User: The target is a DUF6950 domain-containing protein from Paracoccus, possibly just one domain of it: MADRLGAFVEATASRPWDWATDNCTFWVADWALMRWGADFAARYRDRCRSEADAAALTAGGLVALVEPEIALPRKDAPAEGDIGVIEFRGRQVSAIWSGSHWLIRTPRGVAMVRARAIAIWGD

The starting binder is a nanobody, numbered sequentially rather than by an antibody scheme: QVQLQESGGGLVQPGGSLRLSCAASGSISSISYAGWYRQAPGKQREPVAISLYSGATIYAEPVKGRFTISRDNAQNKVYLQMNSLKPEDTAVYYCWLLPPGQKERSWGQGTQVTVSS

Predicted structure:
């Protein structure tokens, strides 16, 4: 688990931010594809090319957007490599649990944060 | 529905090279993700390489620097260039891919690679 998450972060963290390919939610969906074999963001990838597109897609809430597409069980507490939606600076953000912190993709790279989880999924 | 067919496997001496190809047919216009797994006799199927939606590539540690995944989205083909082959690379190699808008991967039937003197 840790070796695979570490390899994923290493390969992806320094890529330029891109609302169509390298944003917080699509980054987490890439990990979920690698970890569990399914892309929960598949329906949204061609509908997001800008910050405005992302805002429109998430207007009803990020959990409401992604939960119907995620086939993994909802959990009360995360294990390493689980995915979630957290509350960060007043917004819902997709994240990966490192074992101790939530990892989020930002324009400057990957950040480790402590934050309240709104939803957690994993096996 | 998408069907995958691997080719390019075979017998090769240690230190040699092979290029595996995976051709997709059926209801497919492009590729979002692609990857390769392998399975040696008596072992679990293991990941070899993945090409992510963003174009980033990730390799299993034993093959880093020797194998290269690539894809041709226009022709719906996925490749694995395998250089400096070793006997421990002997396995059946399976390709997989994910077309745009699809949630779950499609898999090929596999191609045998044998590396021996």
């Amino acid at each position: 688990m840790a070796d695979r998450l570490g390899a994923f972060v290493e390969a992806t963290a320094s890529r330029p931010w891109d609302w169509a390919t390298d944003n917080c939610t699509f980054w987490v969906a890439d990990w979920a594809l690698m970890r569990w074999g399914a892309d929960f963001a598949a329906r949204y990838r061609d509908r997001c090319r800008s910050e405005a597109d992302a805002a429109a897609l998430t207007a009803g809430g990020l959990v409401a957007l992604v939960e119907p597409e995620i086939a993994l069980p909802r959990k009360d507490a995360p294990a390493e490599g689980d995915i979630g939606v957290i509350e960060f600076r007043g917004r819902q953000v997709s994240a990966i649990w490192s074992g101790s912190h939530w990892l989020i993709r930002t324009p400057r790279g990957v950040a480790m944060v402590r934050a309240r989880a709104i939803a957690i999924w994993g096996d | 529905q998408v069907q995958l067919q691997e080719s390019g496997g075979g017998l090769v001496q240690p230190g040699g090279s092979l290029r595996l190809s995976c051709a997709a047919s059926g209801s497919i216009s492009s590729i979002s993700y692609a990857g390769w797994y392998r399975q040696a006799p008596g072992k679990q199927r293991e990941p070899v390489a993945i090409s992510l939606y963003s174009g980033a590539t990730i390799y299993a540690e034993p093959v880093k620097g020797r194998f290269t995944i690539s894809r041709d989205n226009a022709q719906n083909k996925v490749y694995l260039q395998m250089n400096s082959l070793k006997p421990e690379d002997t396995a059946v190699y399976y390709c997989w891919l994910l077309p745009p808008g699809q949630k779950e991967r499609s898999w090929g039937q596999g191609t045998q690679v044998t590396v021996s003197s």

How does it sit?

Model: Its CDR1 residue Tyr33 lies against the target's Asp30, Leu33, Asp39 and Arg45. From CDR2, Ile50, Leu52 and Ile58 cover the target's helical Phe8, Ala11 and Met34, while Tyr53 and Ser54 reach its loop residues Thr21 and Arg15. From CDR3, Trp96, Lys103 and Arg105 meet the target's Leu33, Gly37, Asp39 and Glu69. All structures and binding effects here are computed estimates, untested by experiment.

User: The first step is K103F. Lys103 forms a salt bridge with the target's Glu69 and hydrogen-bonds to the backbones of Glu69 and Asp39. What happens?

Model: The variant is far inferior by the score, and no reliable pose emerges. Phenylalanine can supply neither the charge nor the side-chain hydrogen bond, which probably matters at this acidic site.

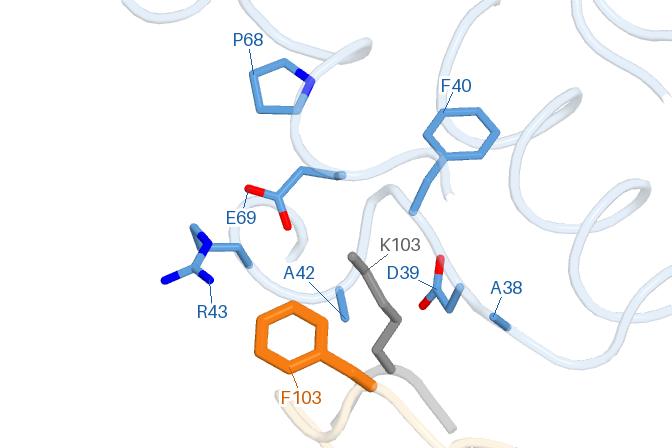
K103F near the target's Asp39 and Glu69, with the old side chain gray, the new one orange and target residues blue. The close-ups each come from a single predicted structure, whose polar contacts are dashed; the text goes by what most predictions agree on, which may be fewer bonds.

User: What about Y33H? Tyr33 hydrogen-bonds to the target's Asp30 and Arg45.

Model: By the score it is far superior, and it becomes the current lead. His33 keeps contact with the target's Leu33 and hydrogen-bonds to Asp39 instead. The binder's Ile50 now reaches Leu33, and its Leu52 shifts from Phe8 to Asp30. The smaller ring may let these neighbors settle more comfortably.

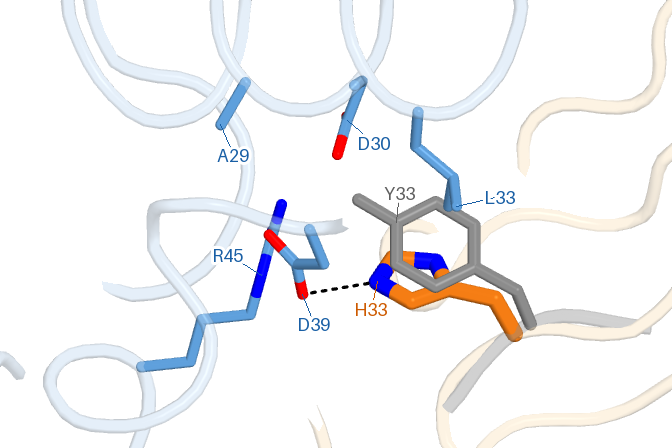
Y33H with the target's Asp30, Leu33, Asp39 and Arg45.

User: And K103R, replacing the lysine paired with the target's Glu69?

Model: It is about level by the score, so the lead stands. Arginine preserves the salt bridge and hydrogen bonds and lies along the target's Ala38 and Asp39. Either positive side chain seems to serve.

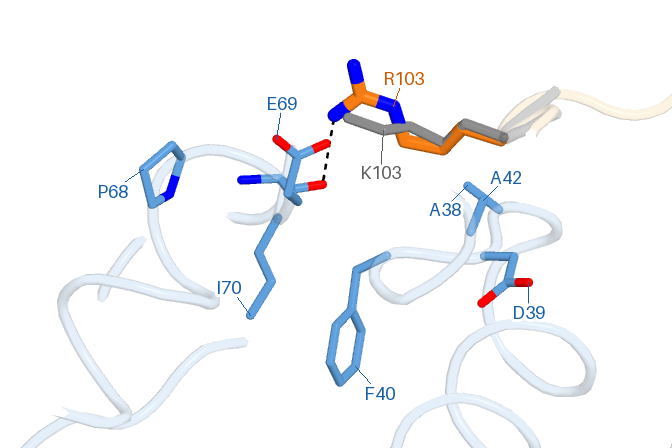
K103R beside the target's Ala38, Asp39 and Glu69.

User: Next is I58V. Ile58 rests on the target's Ala7, Phe8, Ala11 and Met34.

Model: The score is essentially unchanged, and the swap isn't kept. Valine loses Ala11 but holds the others, apparently covering enough of this hydrophobic patch.

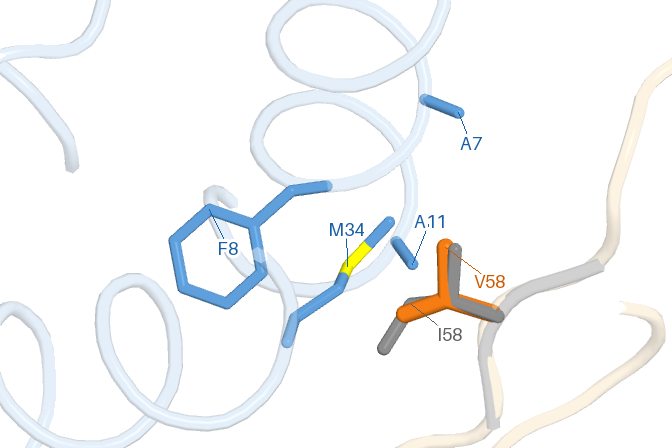
I58V at the target's Ala7, Phe8, Ala11 and Met34.

User: How does L52R fare? Leu52 sits against the target's Asp30.

Model: It is far inferior by the score, with no trustworthy pose. Although a nearby aspartate might seem to invite arginine, the long, charged chain may not fit between the target's Phe8 and Arg15.

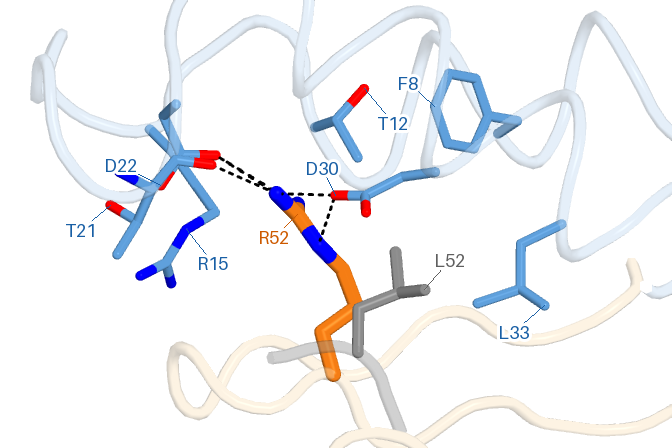
L52R among the target's Phe8, Arg15 and Asp30.

User: What does I58M do where isoleucine covers the target's patch around Phe8?

Model: The score rates it inferior. Methionine touches the same residues, but the binder's Ile50 loses the target's Leu33, and Lys103 sits less closely on Glu69. A longer, flexible chain may seat the binder less well than branched isoleucine or valine.

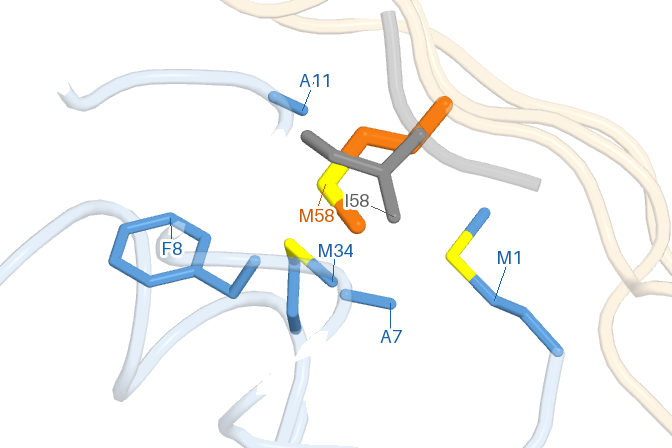
I58M against the target's Ala7, Phe8, Ala11 and Met34.

User: Now S54N/L98I/K103R. Ser54 has a backbone hydrogen bond with the target's Arg15 and touches Thr21, Leu98 in CDR3 contacts the target's Leu33, and Lys103 pairs with Glu69.

Model: The combination is superior by the score and takes over as lead. Asn54 keeps the Arg15 bond and adds one to the target's Asp22, Ile98 stays on Leu33, and Arg103 keeps the salt bridge. Since K103R alone was neutral, the new Asp22 bond is a plausible contributor, but no swap can be credited separately.

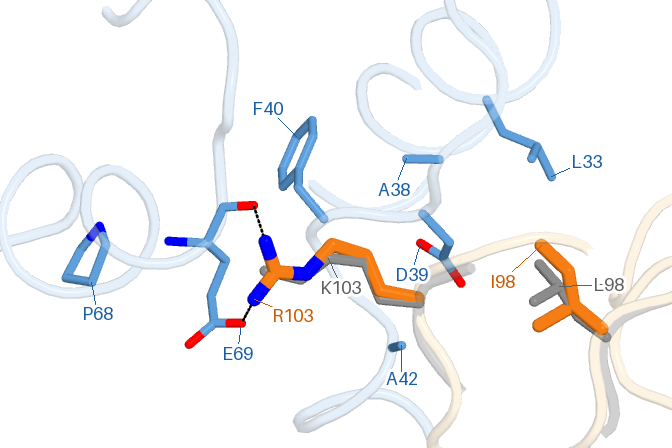
K103R and L98I with the target's Leu33, Asp39 and Glu69.

User: What of L52I/I58T/R103L? The old residues meet the target's Asp30, the Phe8 patch and Glu69, respectively.

Model: This set proves far inferior by the score, and the model cannot place it with confidence. Losing the positive charge, putting a hydroxyl on a hydrophobic patch and changing the branching at binder position 52 could each contribute.

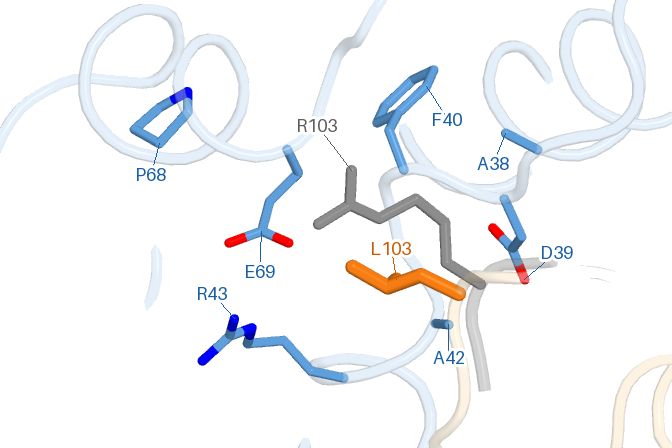
R103L near the target's Ala38, Asp39 and Glu69.

User: Consider N54D/T57S/I58V. Asn54 bonds to the target's Arg15 and Asp22, Thr57 only grazes Ala11, and Ile58 covers the Phe8 patch.

Model: By the score, it is inferior to the current lead. Asp54 gains a salt bridge with the target's Arg15 but sits near Asp22 and Asp30, and the binder's His33 switches its hydrogen bond from Asp39 to Asp30. Ser57 still grazes Ala11, which Val58 loses. Repulsion between aspartates is a likely cost, though this step doesn't isolate it.

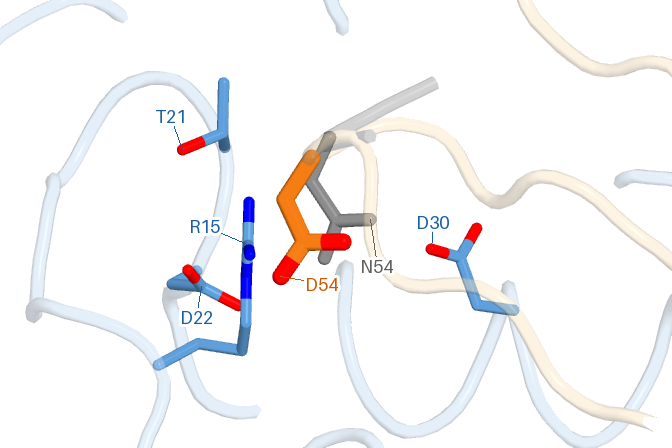
N54D among the target's Arg15, Thr21, Asp22 and Asp30.

User: And I50T/I58V/R103L? Ile50 contacts the target's Leu33 and Met34, Ile58 the Phe8 patch, and Arg103 both Asp39 and Glu69.

Model: That variant is inferior by the score. Thr50 loses the target's Leu33, Val58 loses Ala11, and Leu103 loses Glu69 while keeping the backbone bond to Asp39. Thinner hydrophobic packing and the missing salt bridge may share the blame.

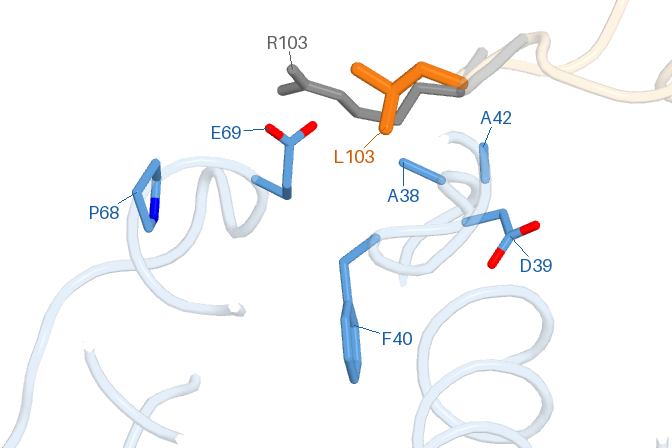
R103L with the target's Ala38, Asp39 and Glu69.

User: How about H33K/Y53F/R105L? His33 hydrogen-bonds to the target's Asp39, Tyr53 leans on Thr21, and Arg105 bonds to the backbone of Gly37.

Model: The score marks it far inferior, and no dependable pose is found. Leucine cannot make the side-chain bond to Gly37, and lysine may fit histidine's site poorly, but the causes can't be separated.

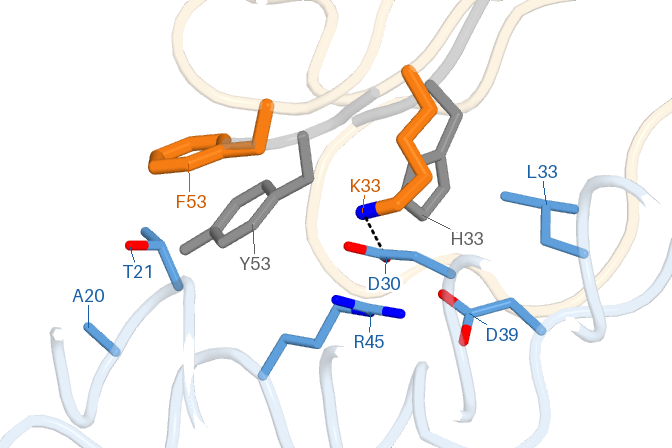
H33K and Y53F near the target's Thr21, Asp39 and Arg45.

User: What does N54D do alone, replacing the amide bonded to the target's Asp22?

Model: It is far inferior by the score. Asp54 again pairs with the target's Arg15, but loses the Asp22 bond and faces the negative charges of Asp22 and Asp30. The binder's His33 again lets go of Asp39. Repulsion seems to outweigh the salt bridge, though the contacts don't explain why the penalty was milder alongside T57S/I58V.

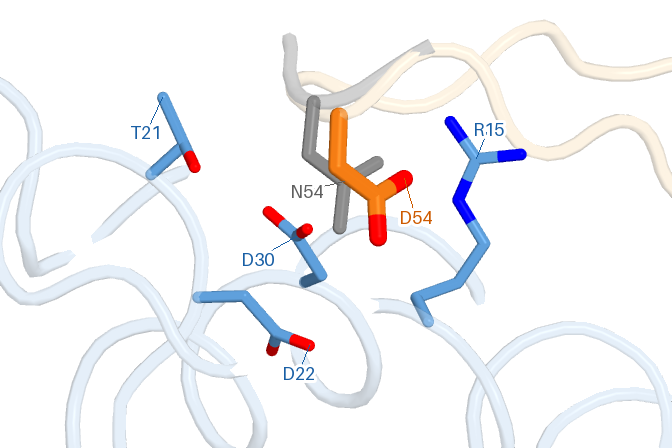
N54D beside the target's Arg15, Asp22 and Asp30.

User: Then R103Y, where arginine bridges to the target's Glu69 and lies along Ala38 and Asp39?

Model: Tyrosine is inferior by the score. It keeps the backbone bond to Asp39 and touches Glu69, but has no salt bridge. The binder's Trp96 also loses the target's Leu33, and Arg105 its bond to Gly37. As with phenylalanine, a ring appears a poor substitute for positive charge.

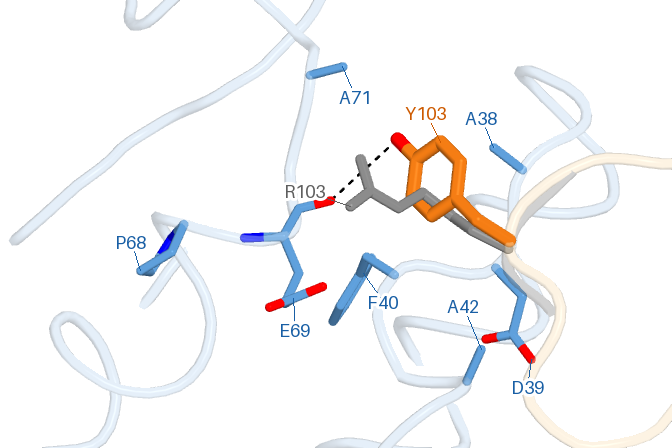
R103Y by the target's Ala38, Asp39 and Glu69.

User: What about G101N? Gly101, in CDR3, just brushes the target's Ala42.

Model: The two are comparable by the score, so glycine stays. Asn101 hydrogen-bonds to the target's Asp46, but a bond at the rim may gain little over bonding to water.

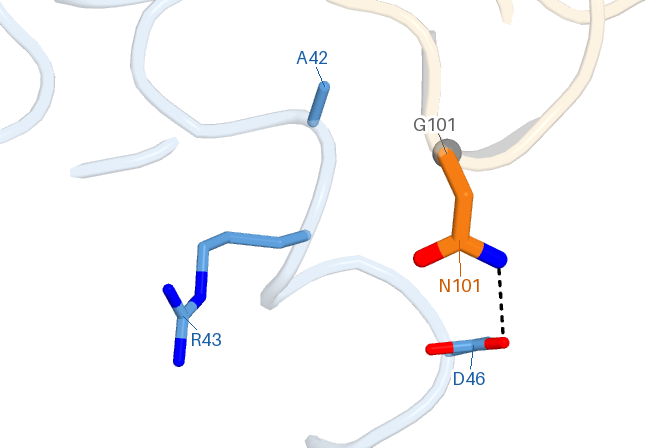
G101N near the target's Ala42, Arg43 and Asp46.

User: Take H33Y/Y53R/R103K. His33 contacts the target's Leu33 and Asp39, Tyr53 touches Thr21, and Arg103 pairs with Glu69.

Model: Together they are far inferior by the score. Tyr33 returns to the target's Asp30 and Arg45, Arg53 lies near the like-charged Arg45, and Lys103 keeps the salt bridge. Undoing the earlier histidine gain is a likely cost, and repulsion may add to it.

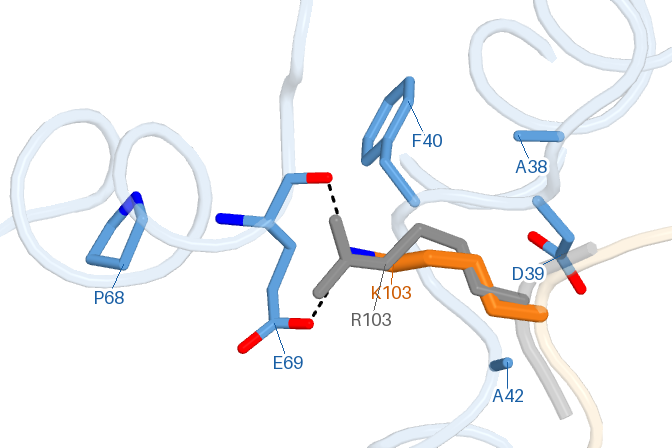
R103K with the target's Ala38, Asp39 and Glu69.

User: And Y53R by itself, replacing the tyrosine on the target's Thr21?

Model: This one is superior by the score and becomes the current lead. Arg53 lies along the target's Arg45 and forms a salt bridge with Asp46, although the binder's Arg103 loses its bond to Glu69's backbone. The new bridge, absent in the previous step, probably explains the gain and suggests that this swap depends on its neighbors.

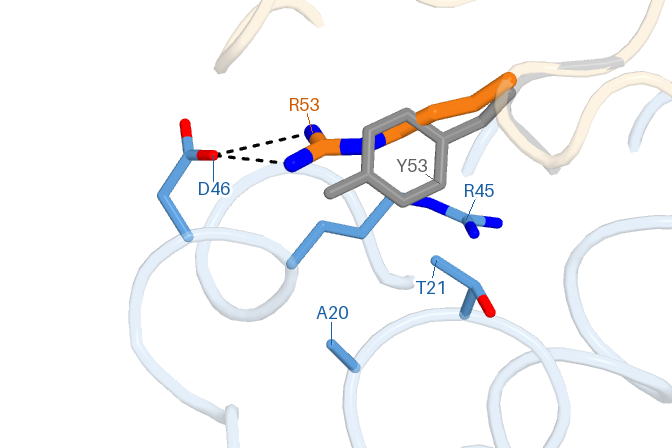
Y53R with the target's Thr21, Arg45 and Asp46.

User: What happens with G55F? Gly55, in CDR2, makes only glancing contact with the target's Arg15.

Model: By the score it is far inferior. Phe55 hardly touches Arg15 either, while the binder's Arg53 gains bonds to the backbones of the target's Ala20 and Arg45 but comes near Arg45's positive charge. The loop may need glycine's flexibility, though the contacts alone don't account for so large a drop.

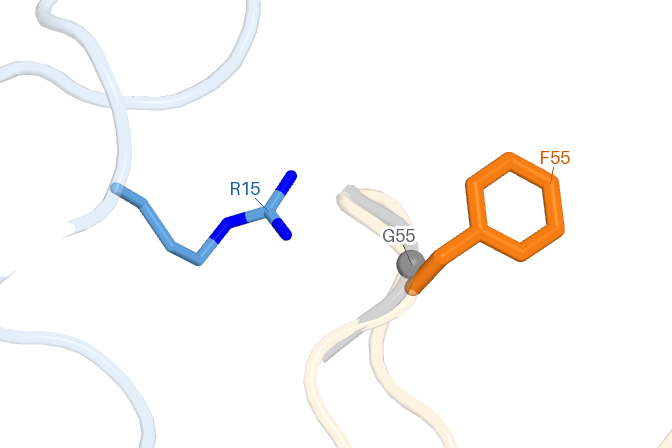
G55F next to the target's Arg15.

User: Which design is best overall, and what does this target want?

Model: The best carries Y33H/Y53R/S54N/L98I/K103R. It is far superior to the start by the score, with a confidently predicted interface: QVQLQESGGGLVQPGGSLRLSCAASGSISSISHAGWYRQAPGKQREPVAISLRNGATIYAEPVKGRFTISRDNAQNKVYLQMNSLKPEDTAVYYCWLIPPGQRERSWGQGTQVTVSS

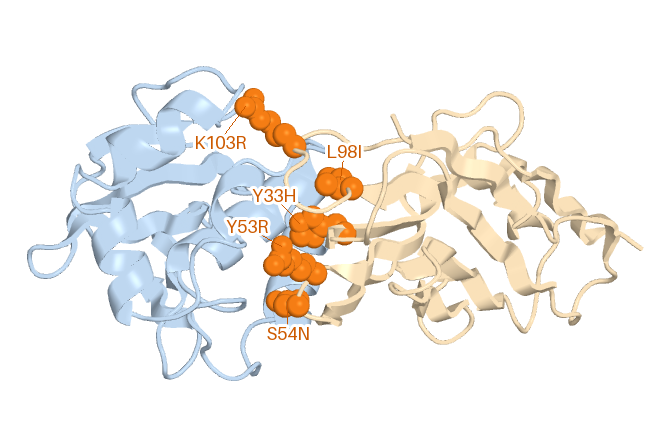
The whole final complex, with the target pale blue, the binder pale orange and side chains that differ from the start as orange spheres.

The predictions favor hydrophobic packing surrounded by well-matched polar contacts. The binder's Ile50, Trp96 and Ile98 cover the target's Leu33, with Ile50 also on Met34. A branched hydrophobic residue at binder position 58, isoleucine or valine, suits the Phe8 patch.

Around that core, they favor the binder's compact His33 bonded to the target's Asp39, neutral Asn54 beside Arg15 and Asp22, Arg53 reaching Asp46, and arginine or lysine at position 103 facing Glu69. The binder's Arg105 bond to Gly37 and its framework Lys64 salt bridge with Glu10 also appear in the model, though neither is tested alone.

They disfavor tyrosine at binder position 33, arginine at 52, aspartate at 54, phenylalanine at 55, methionine at 58 and uncharged replacements at 103. An added hydrogen bond or salt bridge need not improve predicted binding, especially when a new charge lands among like charges.